# Substitutions in a nanobody designed against a 2OG-Fe(II) oxygenase superfamily protein

A loop histidine, with an aspartate two positions along, was the most distinctive residue of the site addressed on this 2OG-Fe(II) oxygenase superfamily protein. Such a pair typically helps to hold iron in this superfamily. The binder was a 115-residue nanobody. All structures and outcomes described here were computed, and none was tested experimentally.

Target sequence: MVIESFAESILKIKDKLNSKELALLRGSLSMAIQEICPNGVLPKNNEELSLFKDYAYLISRIQNHNKISETGVNYFGRPSFMTDKLLNQLINEAKNEVRPRAIKQIGHYLRLGGTIADRIALSNELNELVTTYTTQSTPTGIASYLFYEKVGDGLAAHVDTTSFSINVNINLWHEAVGNKNSFLYAFDINGEKMRKYYFKPGEIMITYGDSIVHGRSQLSVNESIGILTIGFTPRG

Starting nanobody: QVQLQESGGGLVQAGGSLRLSCAVSGIIFRLFFMYWYRQAPGKQRELVAIISDESYTWYADSAKGRFTISRDNTKNTVYLQMDNLKPEDTAVYYCNAALNGANYWGQGTQVTVSS

Backbone model:
């Protein structure tokens, strides 16, 4: 049947659903993906991998964005406005102001806001970068710090909620004793390939977070990762 | 410690109304999708309504026009206003919160609609 038949049924009715209904459908399918491999565990066999690919394909086909890159990643790099000074300010805010008040989630700690993060979230420089590599968009005003700190910390494959229709993912640090084990992964728009990404401090990734299946593989011992995510929505 | 606590259930006559509440703690509520499910005796749990973090809503056909989901991010609470209740709406109603690998359930609240 099963996934292929379900996907065909969904694709037949997608033109009858408005963009808000499609967003809710993607969010519901994201819950199903998260049950396949918990908390950043990768698919162990071809059956699990095939399920991931099928869901990634379906989710990307029921979205209404025109500018999704074939790899699922519209931008990956370090823009000029991300100076060492700004990066150090963000790291300081994350470690000294935000982390002490962060809330434990499954596989990481999370907290919204911070004076510097909120300023970046609404800045012209970031909005221009997002617009260049995606579309005219509006910042949601949401900036979210995530902290991965313990062996096994990670994030199950998912798509983001509607506040992160466009997700700006800024790496602040990736510290390890020995090799860096954890990576962000994202499926291409066709769901055929899962790609791995290792960030350097200050590197930024921009994706249509509500439409590209992505996650974070588990940390090894003595590994620590801090990131800042910022949400945008397409205008119109 | 994450907690989802439903309230507002009870016994009501057909045609009447109830407002369910689900108070949530231990998460950053405004980032979560919130769901209402129900389960009648001997039946599978079914989805009733969804509200996204940006307050986009969806309703099952059985609920459209009679039920309204809403959220108050200042009170970390999601609501289900149920109007024109029918005996077939009798069920345990559960709230559910989901975000990026996290999936939390309440204990449920009983709604009984008498004819």
């Amino acid at each position: 049947m099963v996934i292929e038949s379900f996907a065909e049924s969904i694709l037949k009715i997608k033109d009858k659903l408005n963009s808000k209904e499609l967003a809710l459908l993607r969010g519901s399918l994201s819950m199903a993906i998260q049950e396949i491999c918990p908390n950043g565990v990768l698919p162990k066999n071809n059956e699990e991998l095939s399920l991931f690919k099928d869901y990634a394909y379906l989710i990307s086909r029921i979205q209404n964005h025109n500018k999704i890159s074939e790899t699922g990643v519209n931008y990956f790099g370090r823009p000029s406005f991300m100076t060492d000074k700004l990066l150090n300010q963000l790291i300081n805010e994350a470690k000294n102001e935000v982390r002490p008040r962060a809330i434990k989630q499954i596989g990481h700690y999370l907290r919204l806001g911070g004076t510097i993060a909120d300023r970046i979230a609404l800045s012209n420089e970031l909005n221009e970068l997002v617009t260049t590599y995606t579309t005219q968009s509006t910042p949601t005003g949401i900036a979210s710090y995530l902290f991965y700190e313990k062996v096994g910390d990670g994030l199950a494959a998912h798509v983001d909620t509607t506040s992160f229709s466009i997700n700006v993912n800024i790496n602040l640090w990736h510290e390890a004793v020995g090799n860096k084990n954890s990576f962000l992964y994202a499926f291409d728009i066709n769901g055929e390939k899962m790609r791995k990404y290792y960030f350097k401090p200050g590197e930024i990734m921009i994706t249509y977070g509500d439409s590209i299946v992505h996650g974070r593989s588990q940390l090894s011992v003595n590994e620590s990762i801090g990131i800042l995510t910022i949400g945008f929505t397409p205008r119109g | 410690q994450v907690q989802l606590q439903e309230s507002g259930g009870g016994l009501v006559q057909a045609g009447g109304s109830l407002r369910l509440s689900c108070a949530v703690s231990g998460i950053i509520f405004r980032l979560f999708f919130m769901y209402w499910y129900r389960q009648a005796p001997g039946k599978q749990r079914e989805l009733v309504a969804i509200i996204s973090d940006e307050s986009y809503t969806w309703y099952a056909d059985s609920a459209k026009g009679r039920f309204t989901i809403s959220r108050d991010n200042t009170k970390n609470t999601v609501y289900l206003q149920m109007d024109n209740l029918k005996p077939e709406d009798t069920a345990v109603y559960y709230c559910n919160a989901a975000l990026n690998g996290a999936n939390y359930w309440g204990q449920g609240t009983q709604v009984t609609v008498s004819s």

Numbering is sequential along each chain and follows no antibody scheme. Residues belong to the binder unless marked as the target's. Initially, CDR1 lay against hydrophobic strand residues and a helix of the target, CDR2 met that helix and the target's Thr161–Ser163 loop, and CDR3 reached target Met31, Gln34 and His158. Each variant was made from, and compared with, the best design so far.

## 1. Positions 28 and 53

Computed for p.Ile28Val/p.Asp53Leu: far weaker binding. Ile28 (CDR1) had rested on target Ile103, Leu110, Arg111 and Leu112, while Asp53 (CDR2) had hydrogen-bonded to target Thr161, Thr162 and Ser163. The variant could not be placed reliably and was discarded. Leucine cannot reproduce the carboxylate's bonds, a plausible cause, although the shorter valine may have contributed.

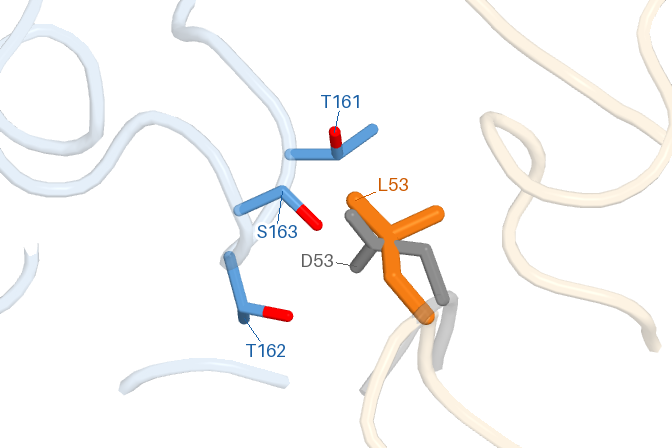
p.Asp53Leu overlaid on the earlier pose, with the old side chain gray, the new one orange and target Thr161, Thr162 and Ser163 blue. Dashes in these pictures mark polar contacts in a single prediction; some don't hold up in repeat predictions, and the text doesn't count them.

## 2. Positions 101 and 104

The p.Gly101His/p.Tyr104Phe variant was predicted to bind far worse. In CDR3, the Gly101 backbone had bonded to target Gln34, whereas Tyr104 only grazed target Ile106. No dependable pose emerged, perhaps because the loop needed glycine's small size or flexibility.

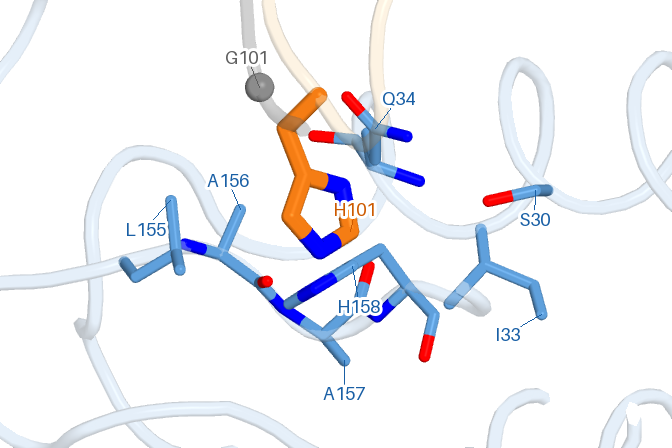
p.Gly101His overlaid on the earlier pose, near target Gln34 and His158.

## 3. Positions 53 and 99

Predicted binding of p.Asp53Glu/p.Leu99Phe was severely impaired. Phe99 (CDR3) kept leucine's contact with target Thr161 and added target Phe164, but Glu53 lost aspartate's hydrogen bonds to the target loop, and neighbouring Glu54 lost its bond to target Ser163. Since the charge was conserved, glutamate's extra length probably spoiled the fit.

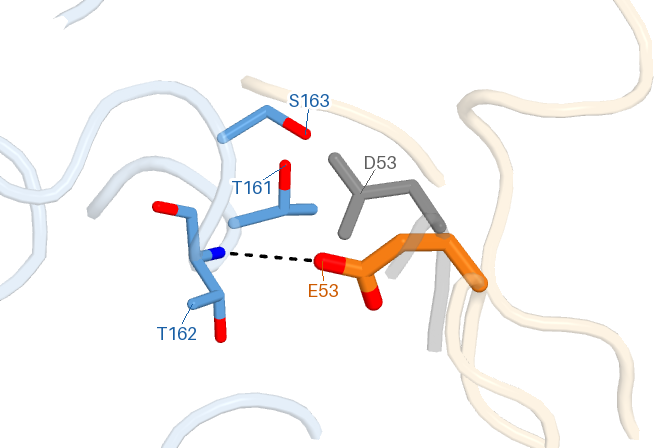
p.Asp53Glu beside target Thr161, Thr162 and Ser163.

## 4. Positions 31, 32, 54 and 101

For p.Leu31Met/p.Phe32Leu/p.Glu54Lys/p.Gly101Val, the calculation gave much weaker binding. Leu31 had lain against target Leu112 and Ile142, Phe32 had brushed target Gln105, and Glu54 had bonded to target Ser163. Without a trustworthy pose the cause remained open, though Gly101 had again been replaced. The starting design still stood.

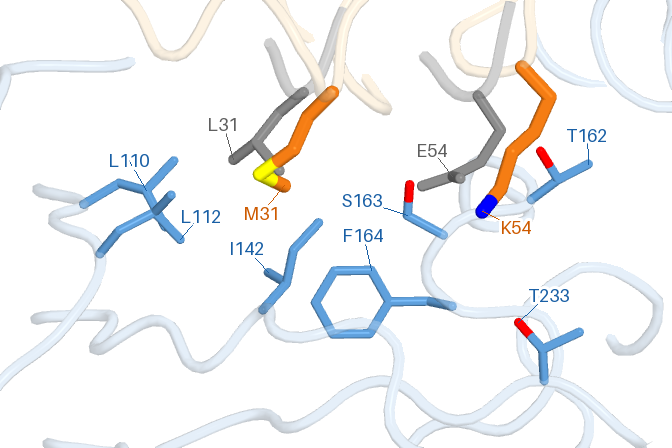
p.Leu31Met and p.Glu54Lys with target Leu112, Ile142, Thr162 and Ser163.

## 5. Positions 58, 98, 99 and 100

The p.Trp58Leu/p.Ala98Leu/p.Leu99Phe/p.Asn100His variant was predicted to bind better and became the best design so far. Where tryptophan had only skimmed target Leu24, Leu58 (CDR2) met both it and target Glu21. In CDR3, Leu98 added target Gly27 to alanine's contact with target Met31, and Phe99 shifted from target Thr161 to Phe164.

His100 gave up asparagine's bond to target His158 but lay against target His158, Asp160 and Phe164, with backbone-mediated bonds to target Gln34 and Thr161. Fuller packing may explain the gain, though no substitution could be credited alone.

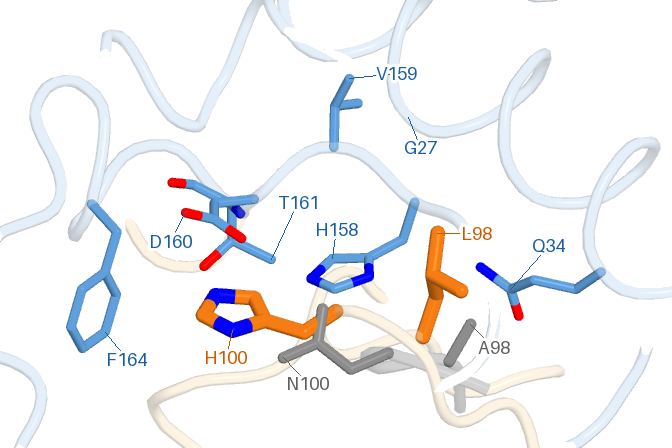
p.Asn100His and p.Ala98Leu with target Gly27, His158, Asp160 and Phe164.

## 6. Positions 100 and 103

Modelled binding of p.His100Pro/p.Asn103Gln was improved, and both substitutions were carried forward. Pro100 retained only the contact with target His158, and Gln103 (CDR3) exchanged a hydrogen bond to target Gln34 for a slight touch on target Met31. These losses did not explain the gain, which may have come from new bonds of Ser52 and Asp53 to target Thr162.

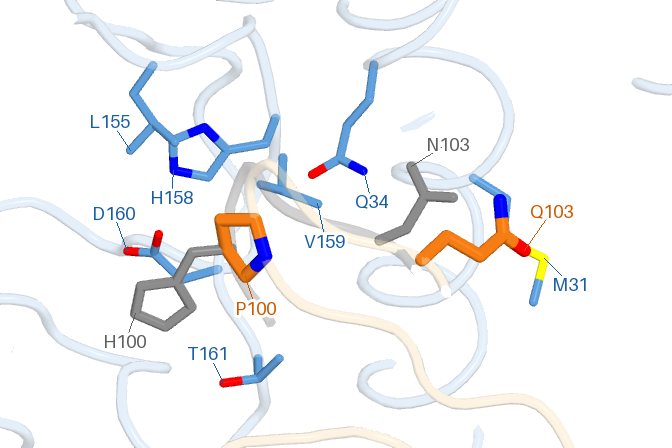
p.His100Pro and p.Asn103Gln with target Met31, Gln34 and His158.

## 7. Positions 31, 33, 50 and 96

Computed for p.Leu31Met/p.Phe33Leu/p.Ile50Val/p.Asn96Gly: far weaker binding. Phe33 (CDR1) had spanned target Leu24, Gly27, Thr161 and Thr162, whereas leucine reached only Thr161. Met31 added target Ile142, Val50 stayed on target Leu24, and Gly96 lost a marginal contact with target Met31. Removing the ring that bridged helix and loop seemed the likeliest cause.

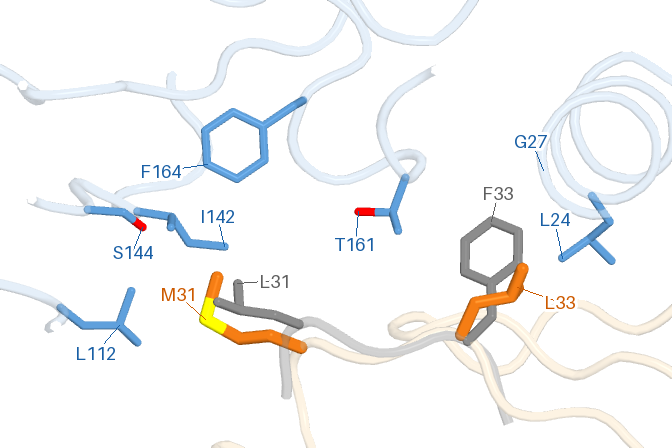
p.Phe33Leu and p.Leu31Met with target Leu24, Gly27, Leu112, Ile142 and Thr161.

## 8. Positions 31 and 51

The p.Leu31Asp/p.Ile51Val variant was expected to bind far worse, and its placement was uncertain. Ile51 had made no consistent target contact, while Leu31 had rested on target Leu112. A carboxylate would probably be costly to bury on that hydrophobic patch.

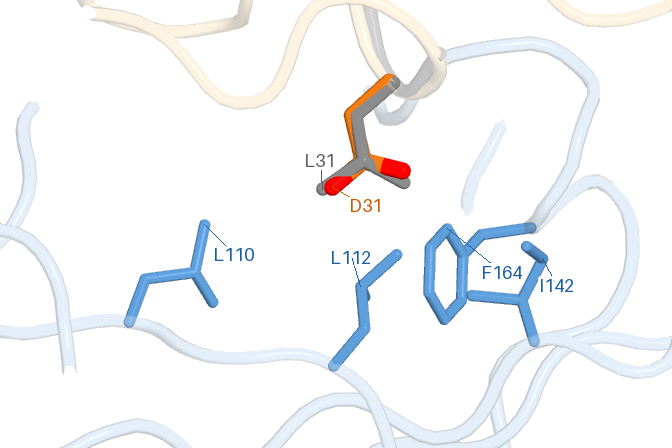
p.Leu31Asp overlaid on the earlier pose, near target Leu110, Leu112 and Ile142.

## 9. Positions 31, 33, 54 and 96

Predicted binding of p.Leu31Tyr/p.Phe33Asp/p.Glu54Asp/p.Asn96Tyr was greatly impaired, with no credible pose. The variant enlarged residue 31 beside target Leu112, replaced the bridging ring with a charge, shortened the side chain bonded to target Ser163 and added bulk near target Met31. Either CDR1 substitution might have disrupted the hydrophobic contacts.

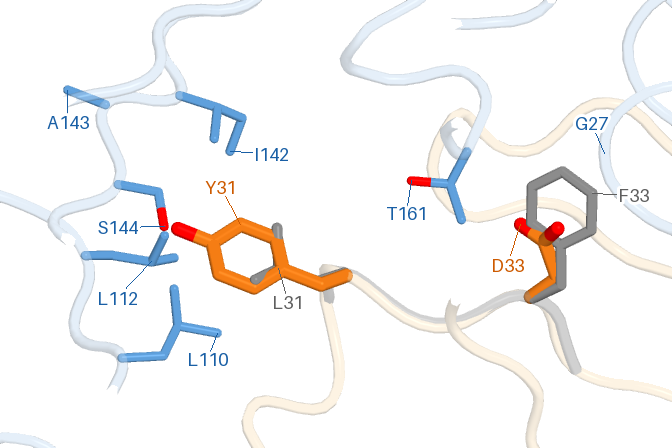
p.Phe33Asp and p.Leu31Tyr overlaid on the earlier pose, near target Gly27, Leu112 and Thr161.

## 10. Positions 33 and 53

For p.Phe33Ser/p.Asp53Glu, the calculation gave much weaker binding and no reliable placement. Serine was presumably too small to span target Leu24 and Thr161, and glutamate had already failed to reproduce the Asp53 hydrogen bonds. Variant 6 remained the best design so far.

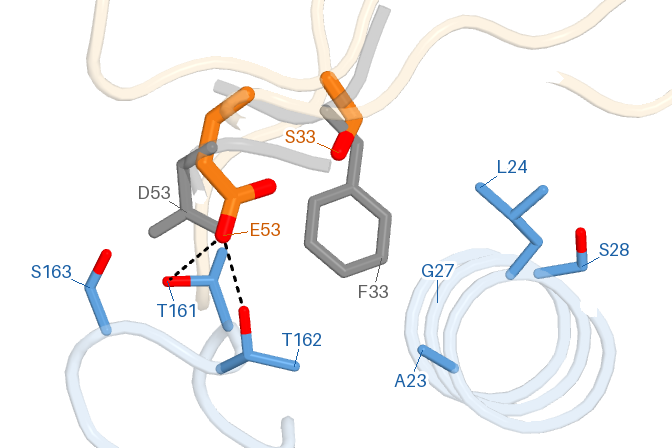
p.Asp53Glu and p.Phe33Ser with target Leu24, Gly27 and Thr161–Ser163.

## 11. Positions 54 and 100

The p.Glu54Leu/p.Pro100His variant was predicted to bind better and was carried forward. Leu54 stayed against target Thr162 and Ser163 without glutamate's hydrogen bonds, suggesting that these were dispensable. His100 extended proline's contact with target His158 to target Leu155, Asp160 and Phe164, and bonded to target Thr161. Its polar ring appeared to suit this mixed surface, but since proline had also featured in a gain, Leu54 may have shared the credit.

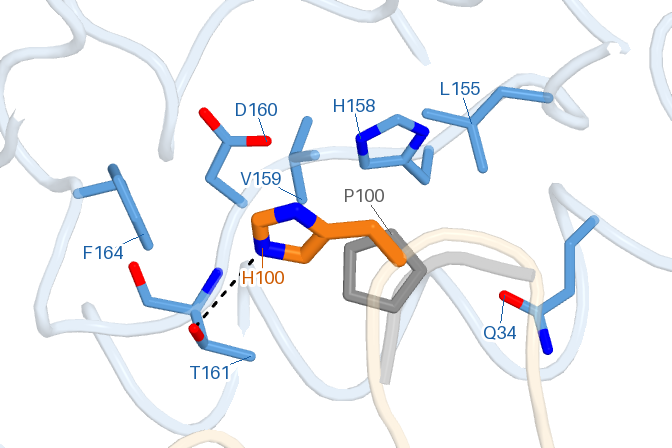
p.Pro100His with target Leu155, His158, Asp160, Thr161 and Phe164.

## 12. Positions 33 and 58

Modelled binding of p.Phe33Ile/p.Leu58Asp was severely impaired. Of phenylalanine's partners, Ile33 kept only target Thr161, as leucine had. Asp58 placed a negative charge near target Glu21, where Leu58 had made close contact. Lost packing and repulsion could both have contributed.

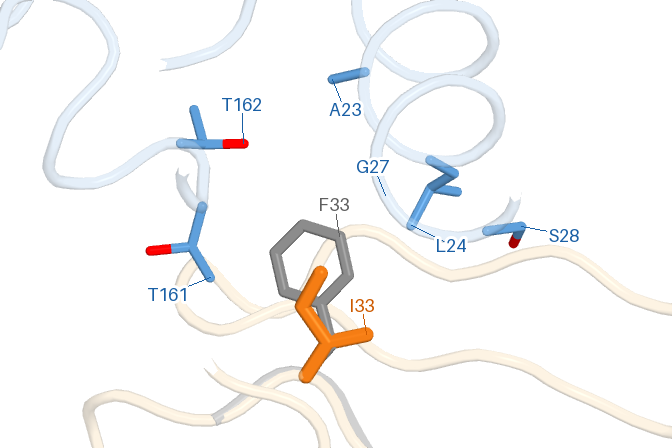
p.Phe33Ile with target Leu24, Gly27, Thr161 and Thr162.

## 13. Positions 35 and 96

Computed for p.Tyr35Leu/p.Asn96Thr: essentially unaltered binding. Tyr35 (CDR1) had bonded to target Ser28 and leaned on target Met31; leucine only brushed them. Thr96, like asparagine, grazed target Met31. The tyrosine contacts thus seemed expendable, unless small gains elsewhere offset them. Neither substitution was retained.

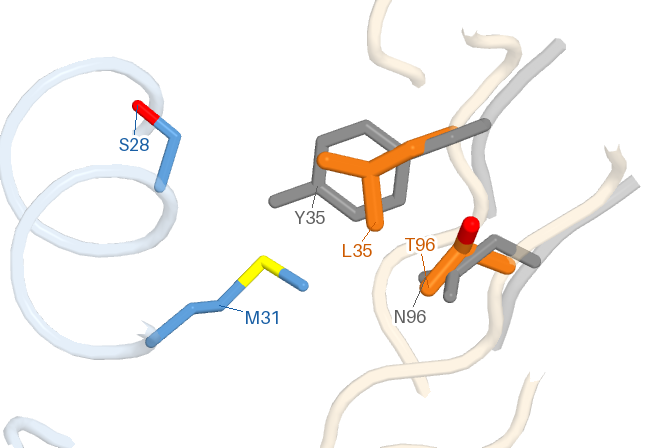
p.Tyr35Leu and p.Asn96Thr with target Ser28 and Met31.

## 14. Positions 27 and 98

The p.Ile27Arg/p.Leu98Ile variant was predicted to bind worse. Ile27 (CDR1) had lacked a stable target contact; arginine reached target Ile103 and Arg111, bringing positive charges together. Ile98 kept target Met31 but lost leucine's contact with target Ser30. Repulsion or the altered branching may have been responsible.

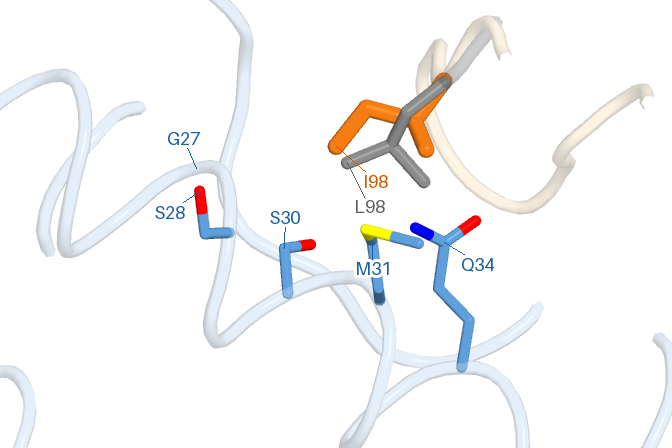
p.Leu98Ile with target Ser30 and Met31.

## 15. Positions 26, 50, 98 and 99

Predicted binding of p.Gly26Glu/p.Ile50Leu/p.Leu98Tyr/p.Phe99Pro was impaired. Residue 26 still grazed target Ile103, and residue 50 still met target Leu24. Tyr98 bonded to the backbone of target Met31 but left target Ser30, while Pro99 lost phenylalanine's contact with target Thr161. The CDR3 substitutions were therefore the likelier cause.

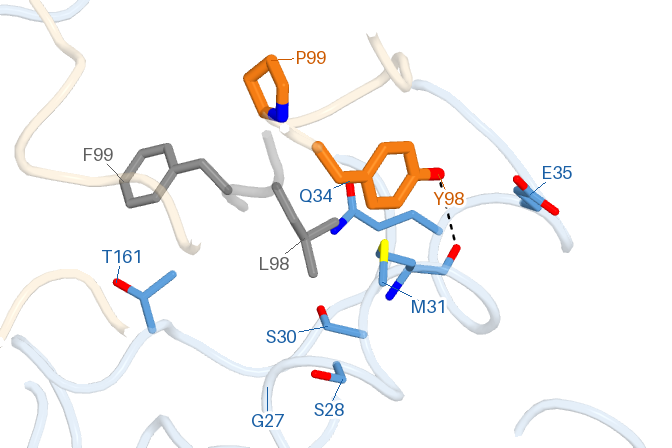
p.Leu98Tyr and p.Phe99Pro with target Ser30, Met31 and Thr161.

## 16. Positions 58, 98, 99 and 102

For p.Leu58Ile/p.Leu98Phe/p.Phe99Ser/p.Ala102Lys, the calculation gave far weaker binding. Ile58 added target Leu24, Phe98 added target Gln34, and Lys102 engaged target Gln34 and Ile106, which alanine had scarcely reached. However, Ser99 nearly lost target Thr161, and His100 lost its bond to that residue's backbone. Loosening at this loop may have outweighed the additions.

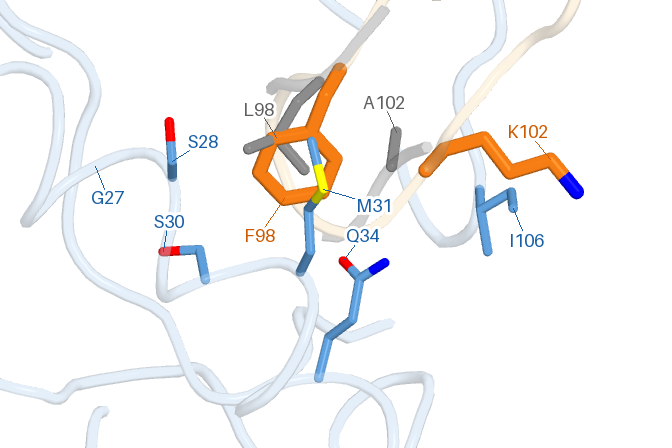
p.Leu98Phe and p.Ala102Lys with target Ser30, Met31, Gln34 and Ile106.

## The resulting design

Variant 11 was the best overall, with a confidently modelled interface and far better predicted binding than the start. It carried p.Glu54Leu/p.Trp58Leu/p.Ala98Leu/p.Leu99Phe/p.Asn100His/p.Asn103Gln.

Final nanobody: QVQLQESGGGLVQAGGSLRLSCAVSGIIFRLFFMYWYRQAPGKQRELVAIISDLSYTLYADSAKGRFTISRDNTKNTVYLQMDNLKPEDTAVYYCNALFHGAQYWGQGTQVTVSS

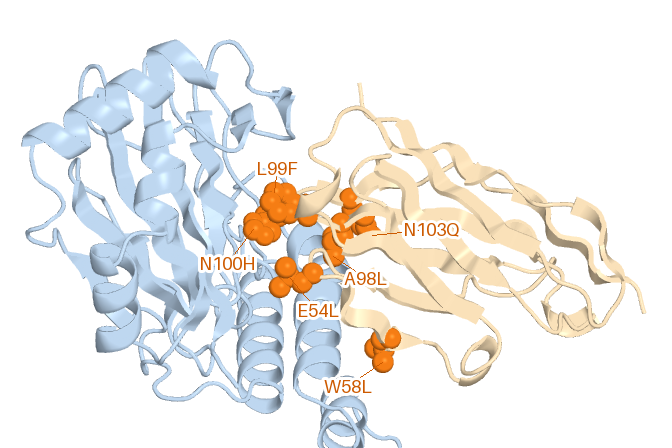
The final complex, with the target pale blue, the binder pale orange and side chains differing from the start as orange spheres.

## What the predictions favored

Because substitutions always came in groups, these preferences remain inferences. The predictions favored Asp53 bonding to target Thr161–Ser163, Phe33 bridging that loop and the target helix, and aliphatic Ile28 and Leu31 on the patch around target Leu112. In CDR3 they favored leucine at 98 against target Ser30 and Met31, a large hydrophobic residue at 99, histidine at 100 beside target His158 (with proline tolerated), and glycine at 101 beside target Gln34. Leucine suited positions 54 and 58, while Tyr35 appeared replaceable.

They disfavored lengthening or neutralizing Asp53, removing the Phe33 ring, replacing Leu31 or Gly101, shrinking residue 99, and placing like charges near target Glu21 or Arg111.